Side-chain swaps in a minibinder against bacterial gluconokinase

The target, gluconokinase: MPCKELKTRILVVMGVSGSGKTTIGKALAEALGWSFIEGDQFHSKENVEKMANGVPLTDEDRAAWLDSLRKEIENHLTSGNTAVLACSALKADYREKLKVDNRVQFVFLNIPFGVAKERVSNRKGHFMPASLLKSQFETLQQPEGDDSINVDAQQTPDLIVKEVVAKLQAE

The starting binder, 79 residues long: QTIEELRRAFATASLKYFEAMSKKSAGEYDPEIAMSAIDAIGFLWQRLLDSGEMSEEELDRFFVEIEEDFYRRRLAAAQ

Modelled complex:
Amino acid sequence: MPCKELKTRILVVMGVSGSGKTTIGKALAEALGWSFIEGDQFHSKENVEKMANGVPLTDEDRAAWLDSLRKEIENHLTSGNTAVLACSALKADYREKLKVDNRVQFVFLNIPFGVAKERVSNRKGHFMPASLLKSQFETLQQPEGDDSINVDAQQTPDLIVKEVVAKLQAE
Amino acid sequence: QTIEELRRAFATASLKYFEAMSKKSAGEYDPEIAMSAIDAIGFLWQRLLDSGEMSEEELDRFFVEIEEDFYRRRLAAAQ
Repeated sequence: MPCKELKTRILVVMGVSGSGKTTIGKALAEALGWSFIEGDQFHSKENVEKMANGVPLTDEDRAAWLDSLRKEIENHLTSGNTAVLACSALKADYREKLKVDNRVQFVFLNIPFGVAKERVSNRKGHFMPASLLKSQFETLQQPEGDDSINVDAQQTPDLIVKEVVAKLQAE
Repeated sequence: QTIEELRRAFATASLKYFEAMSKKSAGEYDPEIAMSAIDAIGFLWQRLLDSGEMSEEELDRFFVEIEEDFYRRRLAAAQ
């Protein structure tokens, strides 16, 4: 229950594979009473078809996808709606594109490589070989300072949610 | 999409990843290409797993086989 209207209206949960973006994003949306958006569902039919045929997306395809996500964020803000969005957002450019204004905040699910590797190795139904996971960490431009709410993703989901909600209320 | 088409697409995306990674030593590495390939690999992995035709262990072995074949052919071409 919000005691006071939060400054943040859109929360982007970001991180590498194995950090828990969807699990934590859904838990945050439930705790806040906000909608949950899976960023991957905003790929165009063309992008989905490319990936289904083993064709990696171009820079242009990704930019268009990020534009679609930005427009969805803008629509929520304009309509007075709130949402939690799960999106890896590993590069600063991507985050800049999604940060429509100061009502958008990022949650970085921070996890060391070794812990992420152990988690993905122990999960059923999740594909992330060590080489692919390492490539994600090498691409990650970690947000600094006030650019995000940085949380230790080794905590339980309940503790992560409590920490994030407390920080949003302190803003 | 048939199981064989999905396997071929998975191999295609995996080869694009390994090709991008192989360019690091030549200073021609483009991390955007590598990350795009990873996204396609993950997408196809899930579809292959959901098909019920391949187990996680079979998919892991398939990925390793693609990697080994890529580097084996690369070594042979360098000789």

The binder uses three helices to face a site with two main flanks. One runs from target Val48 to Arg62, and the other from the target loop carrying Gly125 and Phe127 into the helix carrying Leu132 and Ser135.

All structures and outcomes here come from a prediction model and its rating of the interface, not from experiments. Each candidate is made from, and compared with, the best design so far, called the current lead.

Q: What does E56Q do in the binder's third helix?

A: It is predicted to be helpful and becomes the current lead. Binder Glu56 lies against target Lys124 and hydrogen-bonds to the backbone of Gly125, whereas glutamine bonds to the backbones of Arg123 and Gly125. An amide can donate as well as accept hydrogen bonds, which may suit this loop.

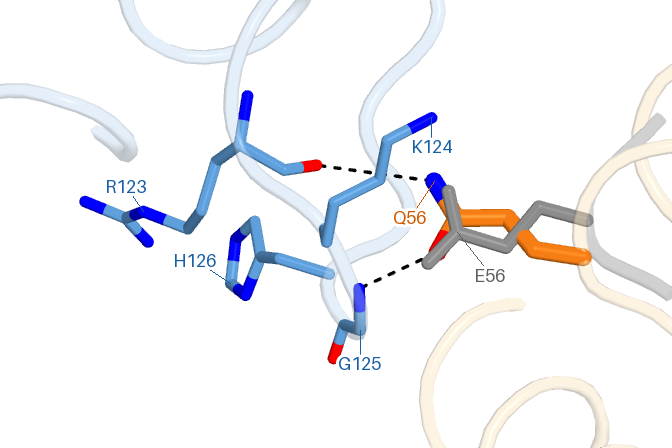
E56Q beside target Arg123 to His126, with the old side chain gray, the new one orange and target residues blue. Only one of the repeated predictions is pictured each time, with dashes for its possible hydrogen bonds; the text counts only contacts that most of the models share.

Q: How does I38V, in the second helix, fare?

A: It is predicted to be harmless but brings no gain, so the lead stands. Both side chains touch target Leu132, suggesting that isoleucine's extra carbon is dispensable.

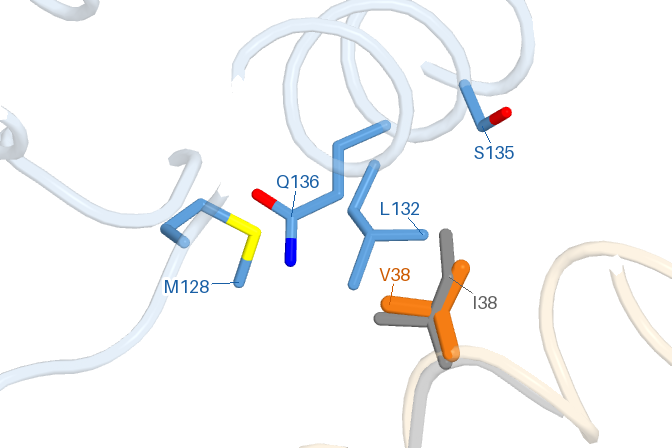
I38V with target Met128, Leu132, Ser135 and Gln136.

Q: What about K16P in the first helix?

A: This swap is predicted to diminish binding and is dropped. Proline still meets target Pro56, but binder Glu32 loses its salt bridge to target Arg62 and its hydrogen bond to Tyr94, while new bonds form on the other flank. Proline lacks the backbone hydrogen a helix relies on, so it may distort the fit.

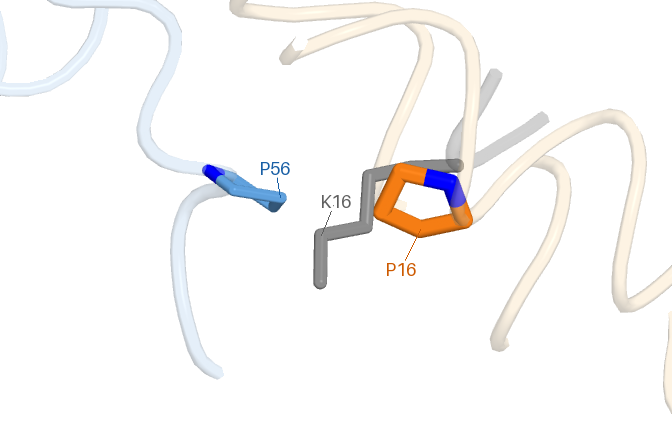
K16P next to target Pro56.

Q: What follows from Y29F, in a binder loop?

A: The candidate is inferior by the score and is set aside. Tyrosine only grazes target Ser135 and Glu138, and phenylalanine makes no lasting contact. Elsewhere, binder Phe10 and Phe63 part from target Phe127 and Leu132, respectively. The local contacts do not readily explain why removing a hydroxyl reaches so far.

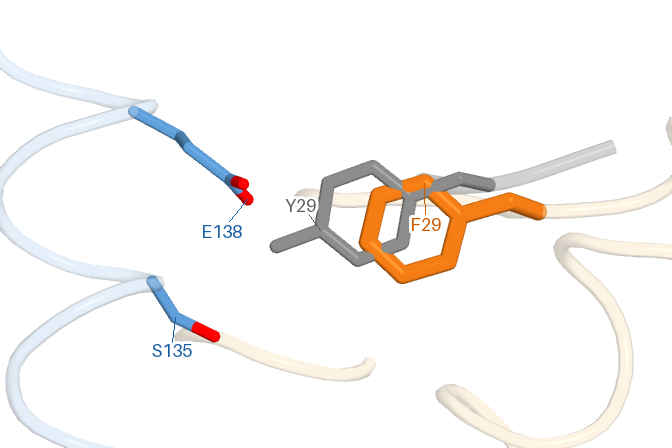
Y29F with target Ser135 and Glu138.

Q: What happens when Y17Q in the first helix joins M35S in the second?

A: The pair is predicted to be very harmful and is rejected. In the lead, binder Tyr17 rests on target Ser131 and Leu132 and hydrogen-bonds to Ser135 and the Ser131 backbone, while binder Met35 covers target Gln136 and Thr139. With smaller polar replacements, the model cannot place the binder reliably. Lost packing on this target helix is a plausible cause, but neither swap can be blamed alone.

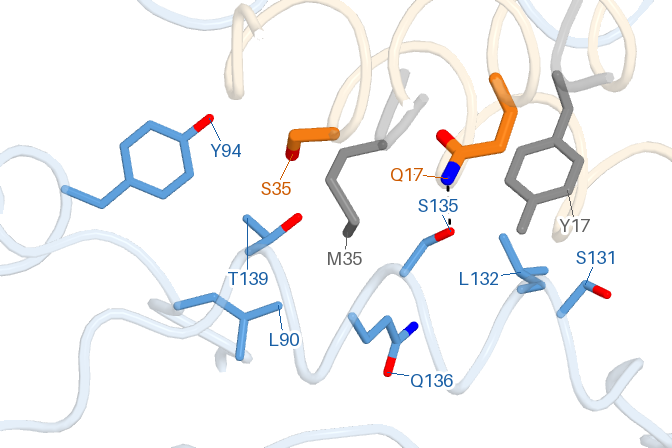
Y17Q and M35S with target residues including Ser131, Leu132, Ser135, Gln136 and Thr139.

Q: How does L49Y in the second helix compare?

A: It is predicted to boost binding and is carried forward. Like leucine, tyrosine lies against target Gly125, and its flat ring may fit better over glycine's exposed backbone. Binder Gln56 also gains a hydrogen bond to the backbone of target His126, and binder Met35 reaches target Ser135.

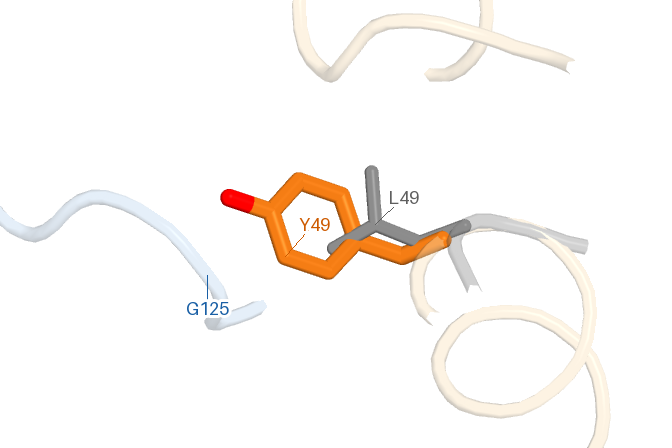
L49Y beside target Gly125.

Q: What comes of pairing D39S with Y49F, both in the second helix?

A: Together they are predicted to destabilize the complex, and neither is kept. Binder position 39 only brushes target Met51 either way, and the ring at 49 still meets target Gly125. These contacts do not explain the decline or show which swap causes it.

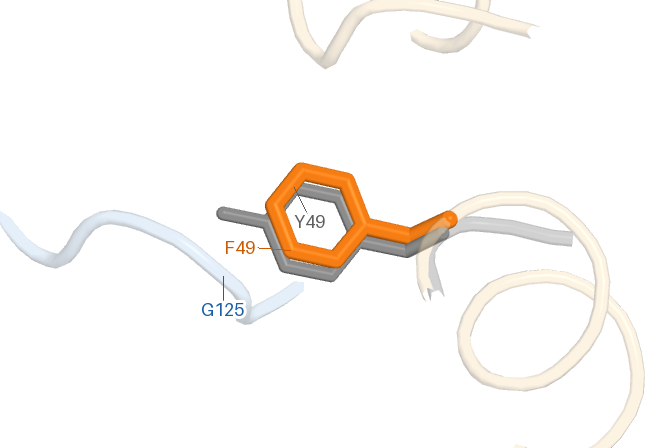
Y49F beside target Gly125.

Q: And K16L in the first helix with L44M in the second?

A: This candidate is inferior by the score, so the lead holds. Binder position 16 moves from target Pro56 to Met51, while position 44 trades firm packing on Met51 and Ala52 for glancing contact with Val48 and Ala52. Binder Ala9 and Ala13 also leave target Asn53 and Gly54. The pair seems to shift the seating on this flank.

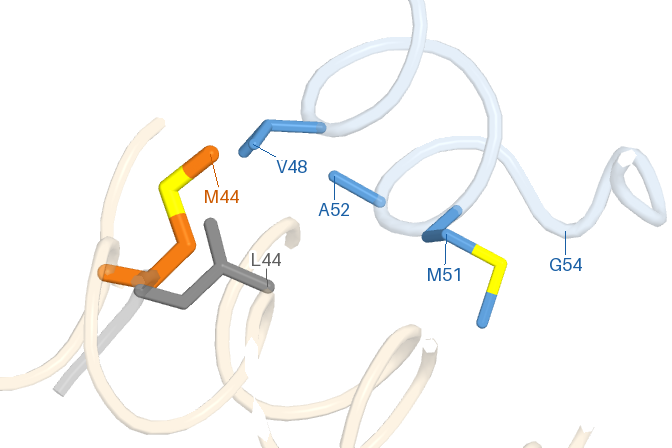
L44M with target Val48, Met51, Ala52 and Gly54.

Q: What is the effect of A9L in the first helix?

A: It is predicted to be harmless, leaving the lead unchanged. Alanine touches target Asn53, whereas leucine reaches Met51 and Ala52. Binder Ala13 and Lys16 meanwhile lose target Gly54 and Pro56, so gains and losses may cancel.

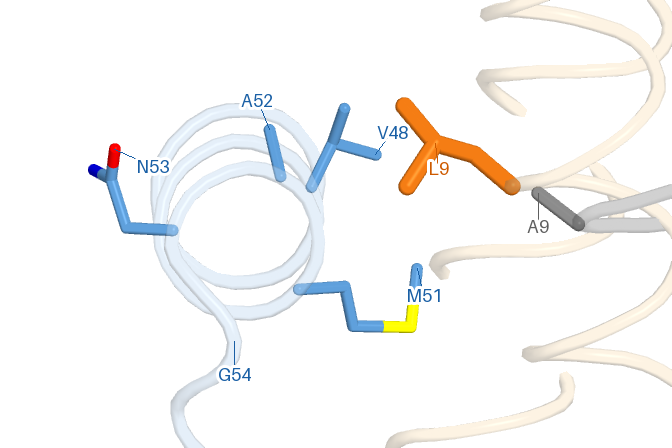
A9L with target Val48 and Met51 to Gly54.

Q: What does A13G do, one turn along that helix?

A: It is predicted to be harmful, and alanine stays. Its methyl group rests on target Gly54, which glycine scarcely reaches. Losing that close fit probably matters, and glycine's flexibility may also loosen the helix.

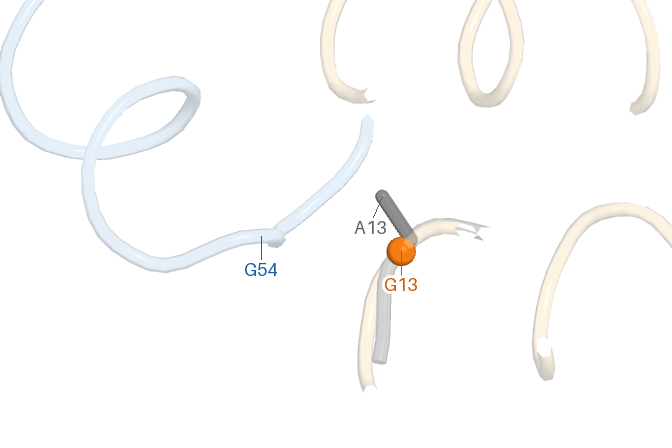
A13G opposite target Gly54.

Q: How does I38V fare when combined with Q56D?

A: The combination is superior by the score and becomes the current lead. Binder Val38 still touches target Leu132. Binder Asp56 keeps the hydrogen bond to the target Gly125 backbone, gives up those to Arg123 and His126, and meets Phe127. Nearby, binder Trp45, Tyr49 and Asp60 gain contacts with that loop, although binder Ile41 loses target Phe127. Since I38V alone was neutral in an earlier lead, Q56D is the likelier contributor, but it is not tested separately.

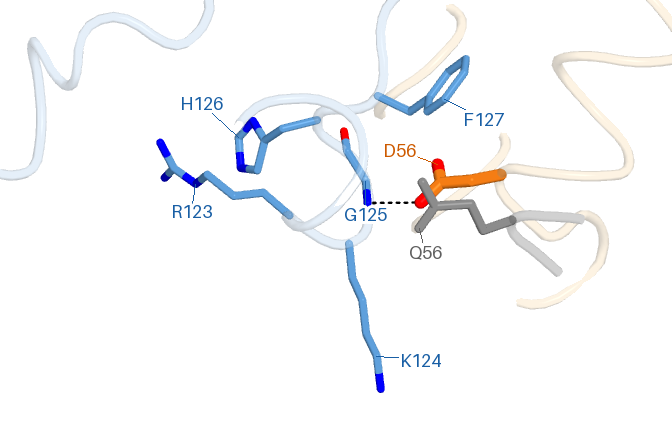
Q56D with the target loop from Arg123 to Phe127.

Q: What happens with W45A in the second helix?

A: It is predicted to stabilize the complex and is adopted. Tryptophan contacts target Phe127 and Pro129, and alanine retains only Phe127. Binder Phe10 and Ile41 now reach that target ring as binder Asp56 and Asp60 leave it, and binder Leu44 regains target Met51. The bulky tryptophan may have been keeping its nonpolar neighbors from settling onto the target.

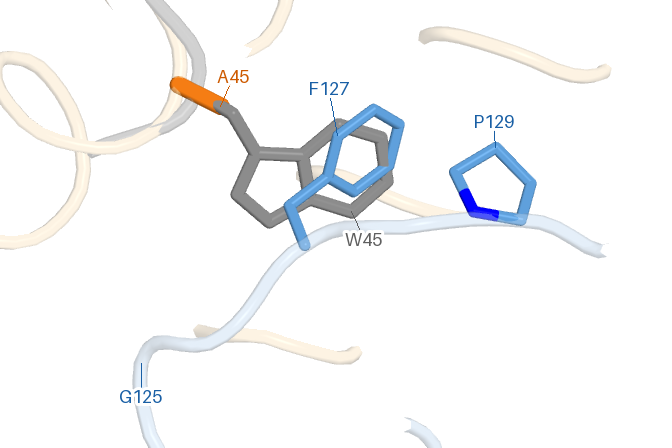
W45A with target Gly125, Phe127 and Pro129.

Q: What about Q1V at the binder's tip together with F63M in the third helix?

A: They are predicted to diminish binding sharply and are discarded. Binder Gln1 hydrogen-bonds to the backbone of target Ala52, while valine finds no stable partner. Binder Phe63 spans target Phe127, Pro129 and Leu132, while methionine holds only Phe127. Either loss, or both, could be responsible.

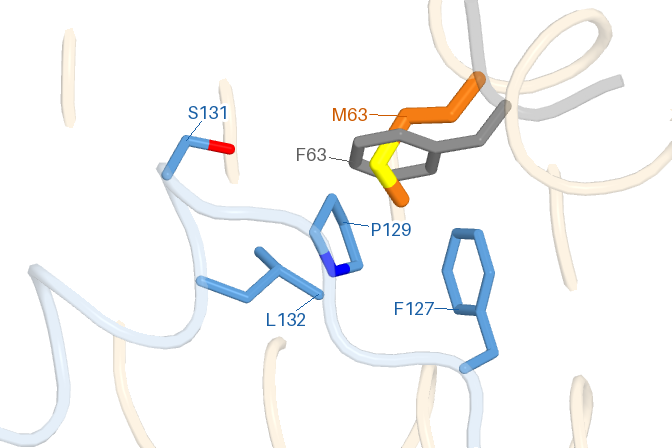
F63M with target Phe127, Pro129, Ser131 and Leu132.

Q: How does V38Q in the second helix turn out?

A: It is inferior by the score, so valine remains. Glutamine keeps contact with target Leu132 and adds hydrogen bonds to its backbone and to Gln136, but binder Tyr17 and Met35 lose packing on target Ser131 and Ser135. The new bonds may not repay the cost of burying a longer, polar side chain.

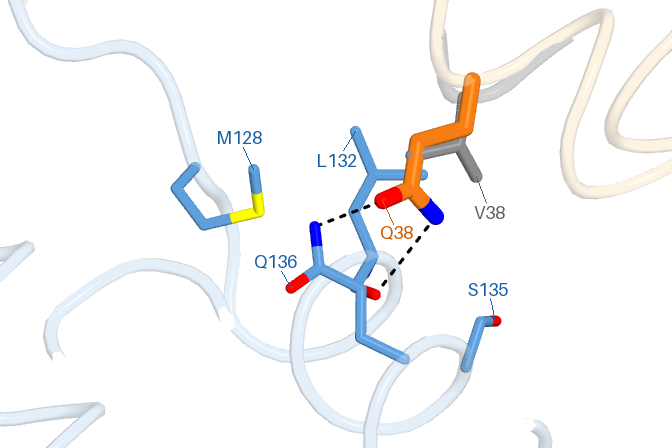
V38Q with target Met128, Leu132, Ser135 and Gln136.

Q: What does F43K do in the same helix?

A: It is predicted to be severely harmful and is not kept. Binder Phe43 sits on target Val48, Met51 and Ala52, and with lysine the model finds no trustworthy arrangement of the complex. A charged, flexible side chain is probably a poor substitute for a ring on this greasy patch.

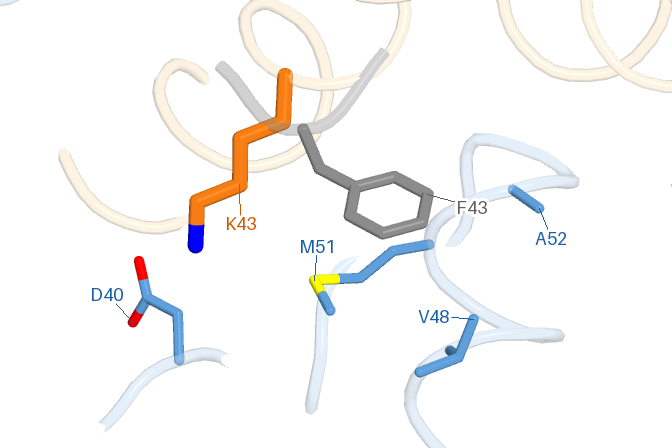
F43K, laid onto the earlier design's pose, with target Asp40, Val48, Met51 and Ala52.

Q: Back at binder position 38, what comes of V38F?

A: It is predicted to destabilize the complex greatly and is rejected. The ring extends beyond target Leu132 to Ser135 and Gln136, and binder Met35 loses those same two partners. Phenylalanine appears to crowd out its neighbor in a space that suits valine or isoleucine.

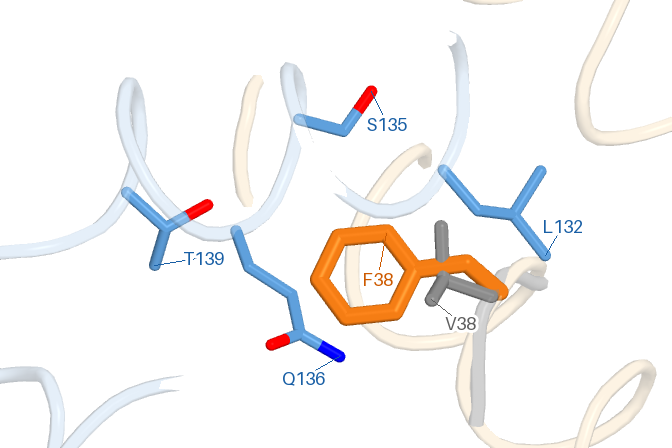
V38F with target Leu132, Ser135, Gln136 and Thr139.

Q: How does S36E in the second helix compare?

A: It is predicted to diminish binding, and serine stays. Binder Ser36 nestles against target Pro56 and hydrogen-bonds to Arg62 and the Leu57 backbone. Glutamate loses those bonds and lies along target Leu57 and Thr58, near the negative Asp59. Target Arg62 also switches its salt bridge from binder Glu32 to Asp39. Lost bonds and charge repulsion are likely causes.

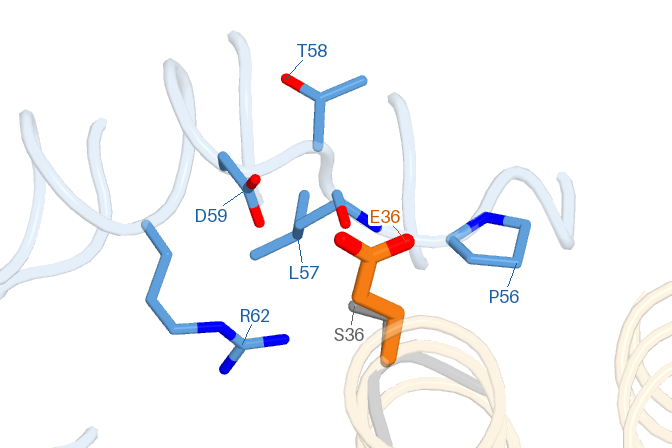
S36E with target Pro56 to Asp59 and Arg62.

The best design overall carries I38V, W45A, L49Y and E56D, the last reached by way of glutamine. It is far superior to the start by the score, and its interface is predicted with confidence.

Its sequence: QTIEELRRAFATASLKYFEAMSKKSAGEYDPEIAMSAVDAIGFLAQRLYDSGEMSDEELDRFFVEIEEDFYRRRLAAAQ

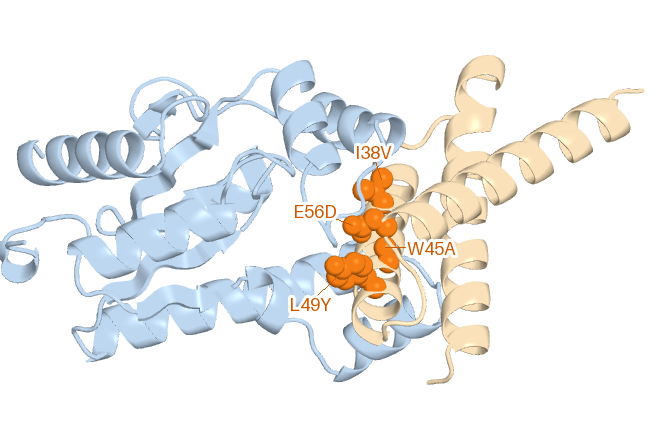
The final complex, with the target pale blue, the binder pale orange and side chains that differ from the start as orange spheres.

The predictions favor a binder that covers the nonpolar surfaces on both flanks. That means an aromatic Phe43 on target Val48, Met51 and Ala52, and binder Phe10, Ile41 and Phe63 around target Phe127. Binder Tyr17 and Met35 line the target helix around Ser135 and look worth keeping, as do Gln1, Leu44 and Phe63, though all were changed only in pairs.

Among these larger groups, the model prefers compact binder residues: alanine at 13 and 45, valine or isoleucine at 38, and a hydrogen-bonding serine at 36. Beside target Gly125, it favors tyrosine at binder position 49 and a backbone-bonding polar residue at 56, aspartate in the best design. It disfavors proline at 16, glycine at 13, loss of the hydroxyl at 29, bulky or polar side chains at 38, lysine at 43, and glutamate at 36 near target Asp59.